The starting design was a helical minibinder of 71 residues that laid its first and third helices across the β-strands of a cupin domain from Actinomycetes. All structures and binding outcomes described here were computed rather than measured.

Target sequence: MVSFLGRRSVGAVVVPPAEALDYRPAEWAGALVVVEHGTLEVECANGVGARFEAGAVLTFANVRPRRLLNPGAVPLVLSMVRPTPHRR

Starting design: SNREVKALLLKMLRNQAATTRRDGNSALRNKVLAKITKYEATPVSDELIDEMVAMVRQVIPEIAEARRAAQ

Computed backbone of the complex, before any changes:
């Protein structure tokens, strides 16, 4: 265990207008996410999506999304707190 | 760094306080505001960060659940 790294880390992602990311549980399931700028659409397997505007705080612990989409015309900027990647 | 993590968690809590005000949940908003004051005054540590993460998560389910119910 490497305690000087802390148990959590900060990350950030930028999604260009009209673009999407595939959801990857290893990157996102443990994350607390805030929408810094733009609009996030979380697309689930059943085709139902939910939209989150700037300022929204969310987690993916209780959902199984397929994609994270920027439906807007401006860059989507997300910041996150997630577990520090390490083994054991 | 834990300093950067604490700063972002405080931002999340401030956003959550603003959201709970718009949703009319004064008790939750007041709880969140009180926590922000306490956390701002508390020296950063792994233990503080764990507590702050738990607090942020506690607020998220109420907001996310309301949106699902509205579908």
């Amino acid at each position: 265990m490497v305690s000087f790294l802390g148990r959590r880390s900060v990350g950030a992602v930028v999604v260009p207008p009209a673009e999407a990311l595939d959801y990857r549980p290893a990157e996102w399931a443990g994350a607390l996410v805030v929408v810094e700028h733009g609009t996030l659409e979380v697309e689930c397997a059943n085709g139902v999506g939910a939209r989150f505007e700037a300022g929204a705080v969310l987690t993916f612990a209780n959902v199984r999304p397929r994609r994270l989409l920027n439906p807007g015309a401006v860059p989507l900027v997300l910041s996150m707190v997630r577990p520090t990647p390490h083994r054991r | 760094s834990n300093r950067e993590v604490k700063a972002l968690l405080l931002k999340m809590l401030r956003n959550q306080a603003a959201t709970t005000r718009r949703d009319g949940n004064s008790a939750l908003r007041n709880k969140v505001l009180a926590k922000i004051t306490k956390y701002e005054a508390t020296p950063v540590s792994d233990e503080l960060i764990d507590e702050m993460v738990a607090m942020v998560r506690q607020v998220i389910p109420e907001i996310a659940e309301a949106r699902r119910a509205a579908q």

On binder helix 1, Val5, Leu8, Leu9 and Met12 covered a hydrophobic surface that included target Val10, Leu32, Val34, Val57 and Val81. On helix 3, Val53, Val56 and Ile60 extended this cover around target Leu32 and Val57, while binder Asp46, Ile49 and Asp50 met target Arg7 and Arg8. Each trial made substitutions in the best binder so far, called the template, and was compared with it.

Trial 1 made Asp46→Glu in helix 3, where the aspartate rested against target Arg7. Predicted affinity was essentially unchanged. The glutamate reached target Gly6 and formed a salt bridge and a backbone hydrogen bond with Arg7, but binder Ile49 lost contact with target Arg8, possibly offsetting these gains.

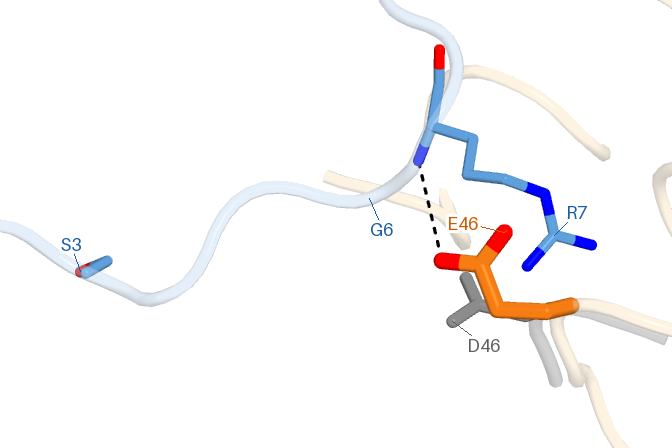
Asp46→Glu beside target Gly6 and Arg7, with the old side chain in gray, the new one in orange and target residues in blue. Dashes in these pictures mark polar contacts in a single prediction; the text goes by what most predictions agree on, which may be fewer bonds.

In trial 2, Met12→Ile replaced a helix 1 residue lying on target Leu32, Val33, Val34 and Val57. The variant was predicted to bind far more weakly. Isoleucine kept only the latter two contacts, and binder Asn15 no longer packed against target Gly55. A shorter, β-branched side chain probably could not span the patch as flexible methionine did.

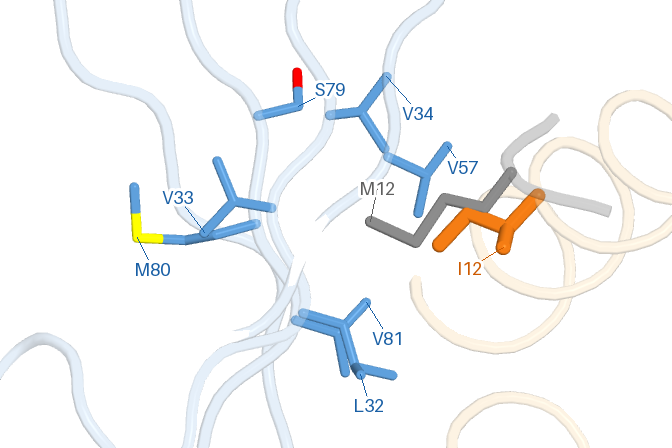
Met12→Ile among target Leu32, Val33, Val34 and Val57.

Trial 3, Asp46→Tyr, put an aromatic ring at the position touching target Arg7. It ranked about level with the template. Tyrosine also lay against that arginine, suggesting that a negative charge was dispensable here, although binder Ile49 again left target Arg8.

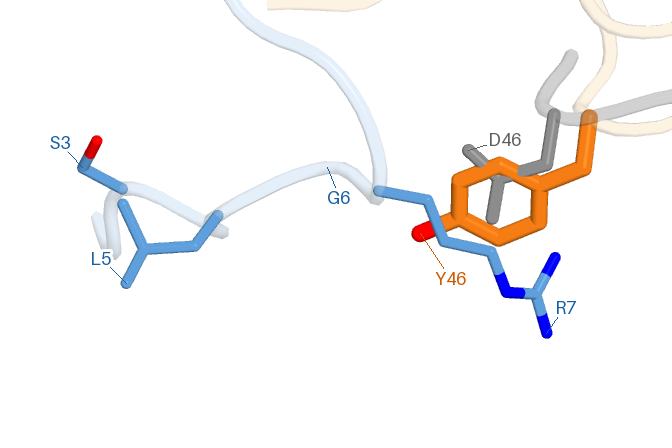
Asp46→Tyr near target Leu5, Gly6 and Arg7.

Trial 4 combined Lys11→Met + Asn15→Asp in helix 1. The lysine had formed a salt bridge with target Glu36, and the asparagine a hydrogen bond to the backbone of target Gly55. The modelled interaction became much weaker, and the binder could not be placed reliably. Removing a positive charge and adding a negative one near target Glu36 may have caused repulsion, but the two effects were not separated.

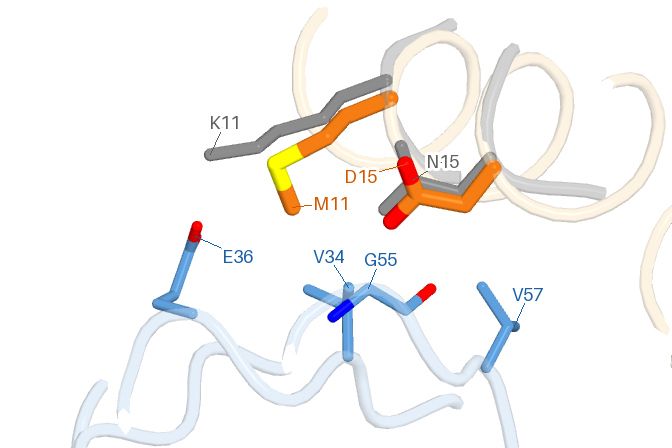
Lys11→Met + Asn15→Asp overlaid on the template's pose, with target Val34, Glu36, Gly55 and Val57.

Trial 5 tested Ile49→Gln at a helix 3 residue that leaned on target Arg8. Predicted affinity was far lower. The binder shifted, leaving the glutamine grazing target Val57, breaking the salt bridge between binder Asp50 and target Arg8, and costing helix 1 contacts with target Val81 and Gly55. The nonpolar isoleucine may have helped seat the helices in a way that a polar amide could not.

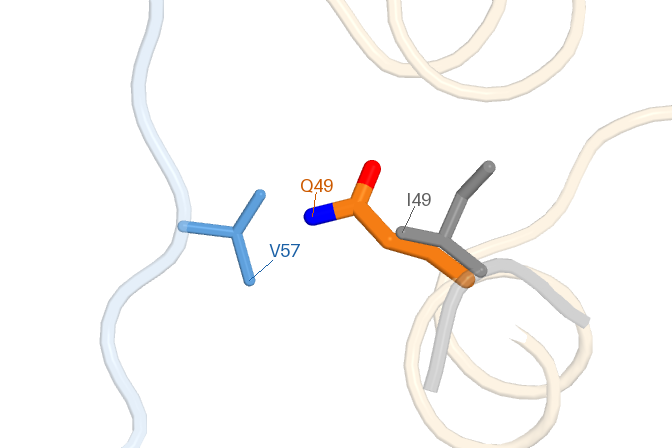
Ile49→Gln near target Val57, with the template overlaid on the variant's pose.

In trial 6, Glu4→Ile changed a helix 1 residue that only brushed target Val10. The substitution was predicted to improve binding, and this variant became the template. Isoleucine packed against that valine, probably extending the hydrophobic interface where a carboxylate had offered little.

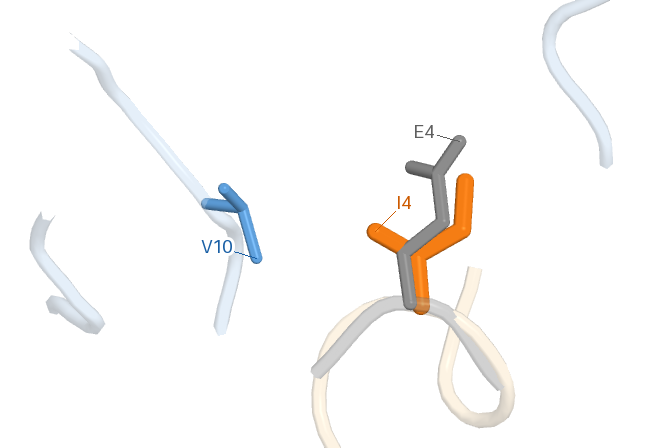
Glu4→Ile beside target Val10.

Trial 7 paired Asp46→Glu + Pro61→Ala in helix 3. In this template the aspartate formed a salt bridge with target Arg7, whereas the proline had no consistent target contact. The pair was predicted to bind more tightly and joined Ile4 in the template. Glu46 lay against target Gly6 and Arg7 and hydrogen-bonded to the arginine's backbone, while Ala61 stayed off the target. Removing proline may have steadied the helix, although this trial alone could not assign the credit.

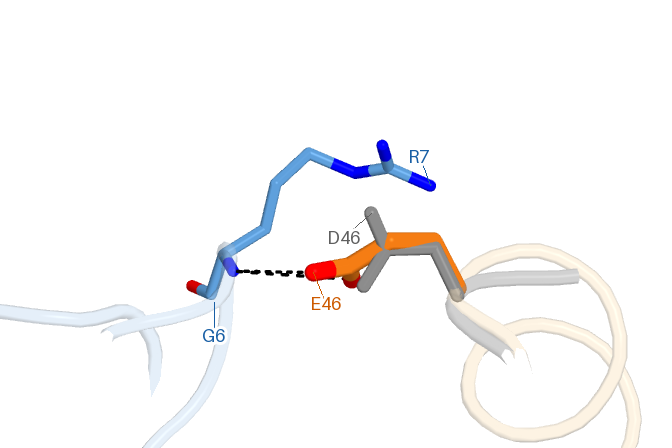
Asp46→Glu with target Gly6 and Arg7.

Trial 8 made Asn2→Asp at the start of helix 1, in glancing contact with target Gly6 and Arg8. The ranking hardly moved. Aspartate only skimmed the glycine, and binder Val5 lost contact with target Val81. The new charge was probably too peripheral to matter.

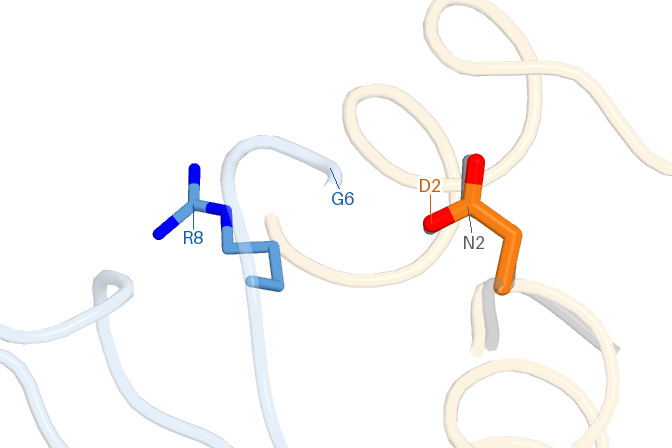
Asn2→Asp near target Gly6 and Arg8.

Trial 9 introduced Leu9→Ile + Arg57→Met. The leucine touched target Val81, and the arginine, in helix 3, now sat near the like charge of target Arg8. Predicted affinity stayed about the same. Ile9 kept the valine contact and Met57 settled against target Leu32. Any relief of repulsion may have been offset as binder Val5 and Ile49 parted from target Val81 and Arg8, respectively.

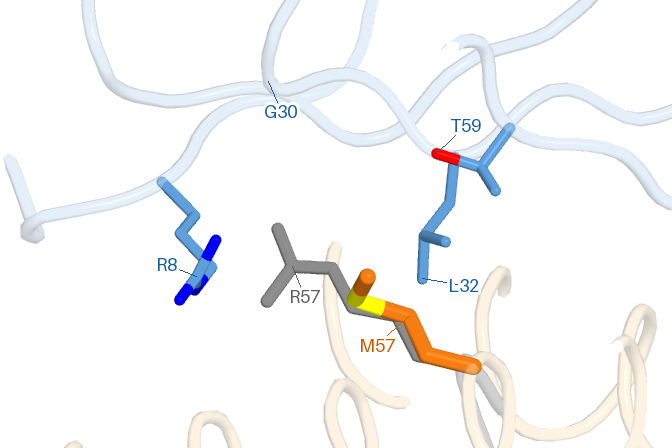
Arg57→Met among target Arg8, Gly30, Leu32 and Thr59.

In trial 10, Glu46→Asp restored the original residue at the position touching target Gly6 and Arg7. The modelled interaction was about as strong as before. Aspartate exchanged the backbone hydrogen bond for a salt bridge with the same arginine. Together with trial 1, this pointed to Pro61→Ala as the likelier source of the gain in trial 7.

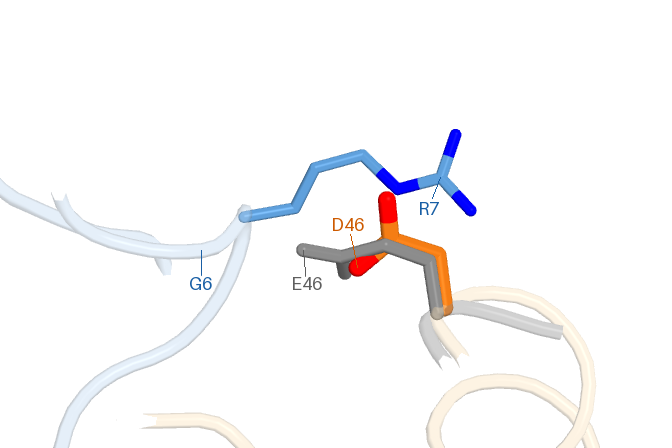
Glu46→Asp beside target Gly6 and Arg7.

Trial 11, Asn15→Leu, replaced the side chain hydrogen-bonded to the backbone of target Gly55. The variant ranked much like the template. Leucine rested on target Gly55 and Val57, so nonpolar packing apparently made up for the missing bond.

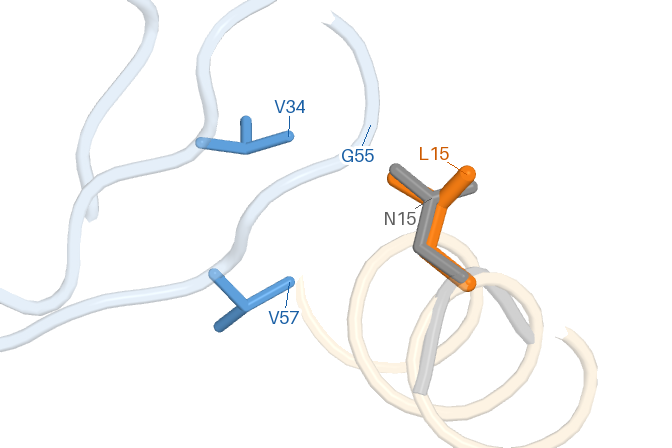
Asn15→Leu with target Val34, Gly55 and Val57.

Trial 12 combined Glu46→Asp + Arg57→His, the first residue having touched target Gly6 and Arg7 and the second having neighbored target Arg8. Little change in binding was predicted. Asp46 formed a salt bridge with target Arg7, and His57 met target Leu32 and Thr59. As in trial 9, the closeness of the two arginines seemed to carry little cost.

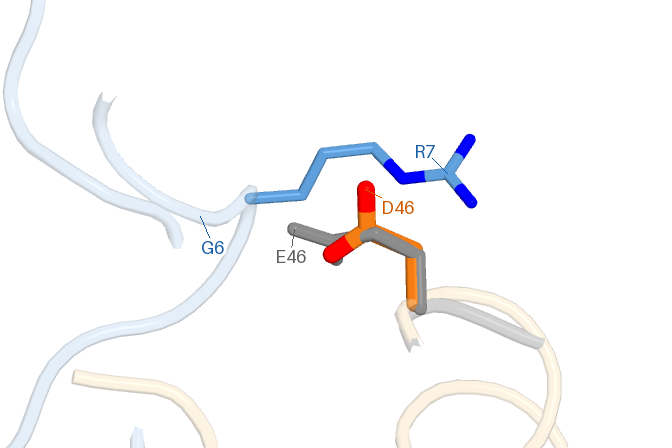
Glu46→Asp near target Gly6 and Arg7.

Trial 13 made Glu47→Val at a helix 3 residue in marginal contact with target Arg7. Predicted affinity was similar to the template's. Valine found no lasting partner, consistent with a position outside the main interface, and binder Ile49 lost contact with target Arg8.

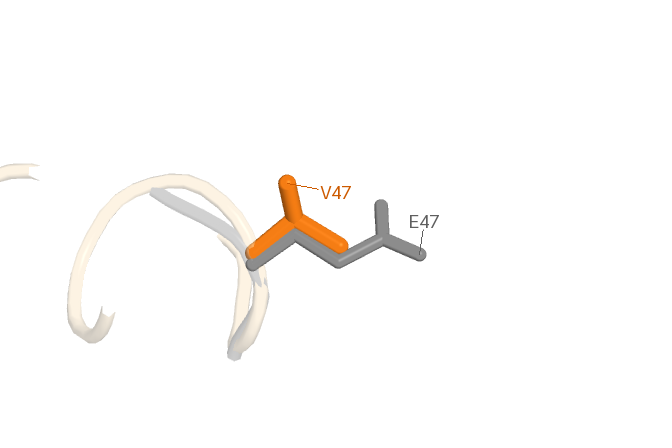
Glu47→Val in the binder.

In trial 14, Lys11→Tyr removed the salt-bridge partner of target Glu36. The modelled interaction held steady. Tyrosine lay against target Val34 and Glu36, binder Met12 gained contact with target Met80, and binder Asn15 lost its hydrogen bond. Added packing may have balanced the polar losses.

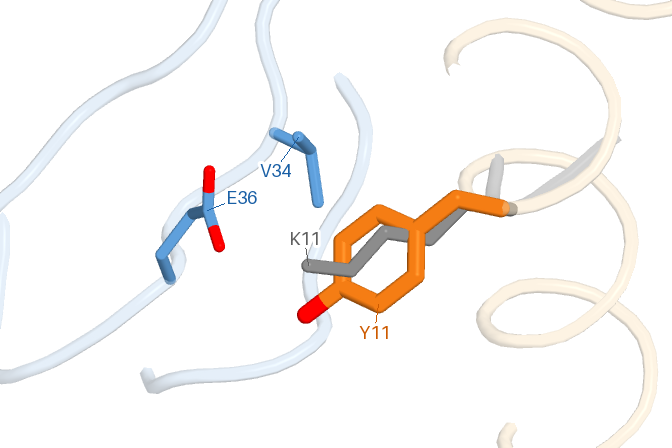
Lys11→Tyr beside target Val34 and Glu36.

Trial 15 tested Ser1→Ala + Glu47→Gln. The terminal serine had no persistent target contact, and the glutamate just reached target Arg7. The variant ranked about the same. Neither new residue engaged the target, which probably explained the indifference.

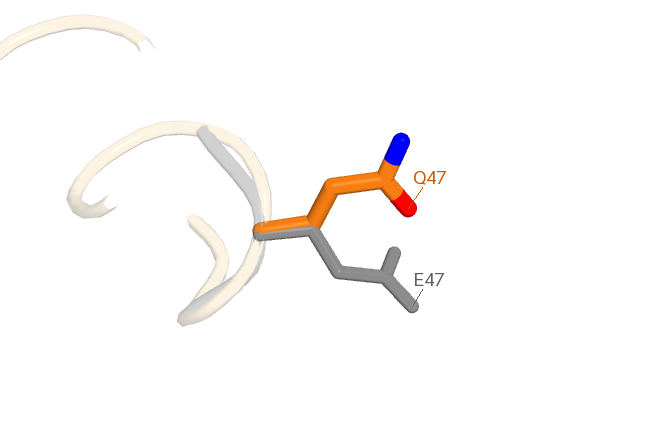
Glu47→Gln in the binder.

Trial 16, Lys11→Ser, shortened the side chain paired with target Glu36. Predicted binding was little affected. Serine made no stable contact, and binder Met12 gained target Met80, while binder Val5 left target Val81 and binder Asn15 lost its hydrogen bond. The salt bridge thus appeared dispensable, making Asp15, or its combination with Met11, the likelier cause of the drop in trial 4.

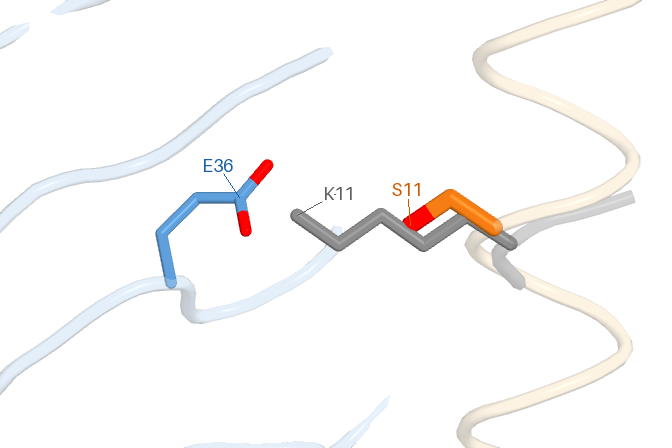
Lys11→Ser near target Glu36.

Trial 17 made Val56→Lys where helix 3 rested on target Leu32. This was predicted to impair binding severely, and no reliable binding arrangement emerged. A long, charged side chain was probably hard to accommodate against the nonpolar patch, where it would have to shed water.

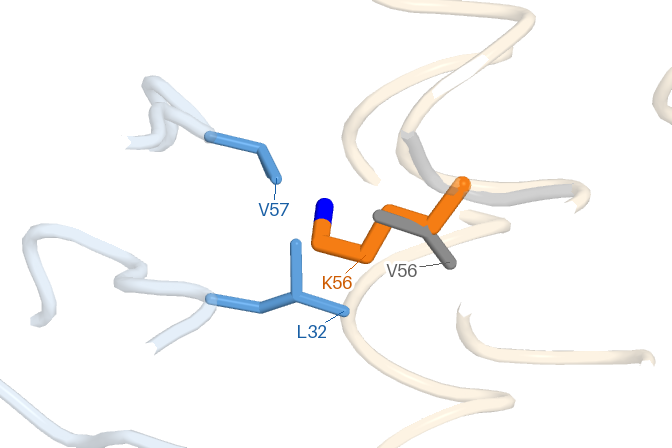
Val56→Lys overlaid on the template's pose, with target Leu32 and Val57.

Trial 18 combined Asn2→Gln + Asp50→Glu. The asparagine grazed target Gly6 and Arg8, and the aspartate formed salt bridges with target Arg7 and Arg8. Predicted affinity scarcely changed. Gln2 had no settled contact, while Glu50 kept the bridge to target Arg8 and lay against Arg7. Binder Val5 and Glu46 lost their packing against target Val81 and Arg7, respectively. Retaining an acid beside the arginines may have been sufficient.

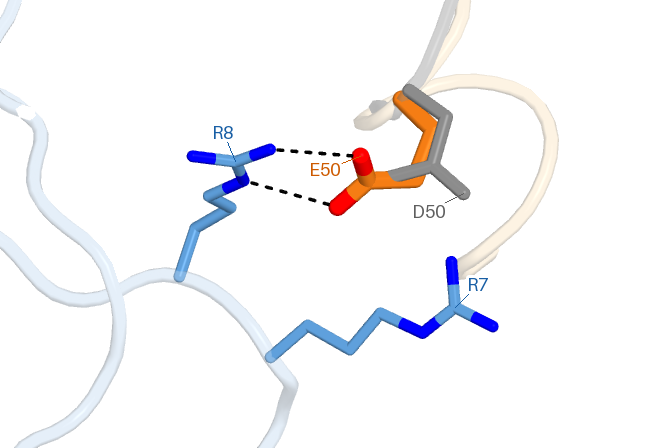
Asp50→Glu beside target Arg7 and Arg8.

The best design overall came from trial 7. It carried Glu4→Ile + Asp46→Glu + Pro61→Ala, had a confidently modelled interface and ranked far better than the starting design.

Final design: SNRIVKALLLKMLRNQAATTRRDGNSALRNKVLAKITKYEATPVSEELIDEMVAMVRQVIAEIAEARRAAQ

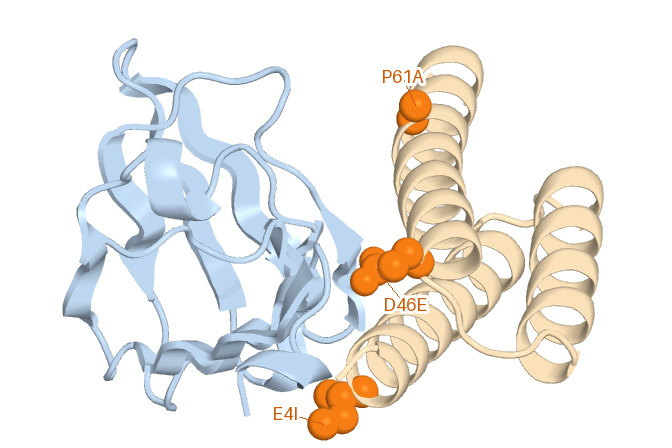
The final complex, with the target in pale blue, the binder in pale orange and side chains that differ from the start as orange spheres.

The predictions favored a binder that covered the target's strands with nonpolar side chains. On helix 1, this meant Ile4, Val5, Leu8 and Leu9 over target Val10 and Val81, with the long Met12 spanning target Leu32 to Val34 and Val57. On helix 3, it meant Ile49 against target Arg8, and binder Val53, Val56 and Ile60 around target Leu32 and Val57. An acid at binder position 50 complemented target Arg7 and Arg8, and alanine appeared preferable to proline at position 61. Binder positions 1, 2, 46, 47 and 57 tolerated the substitutions tried, as did 11 and 15 when changed singly. The predictions argued against shortening Met12 to a branched residue, placing a polar or charged side chain at 49 or 56, and combining an acid at 15 with loss of the positive charge at 11.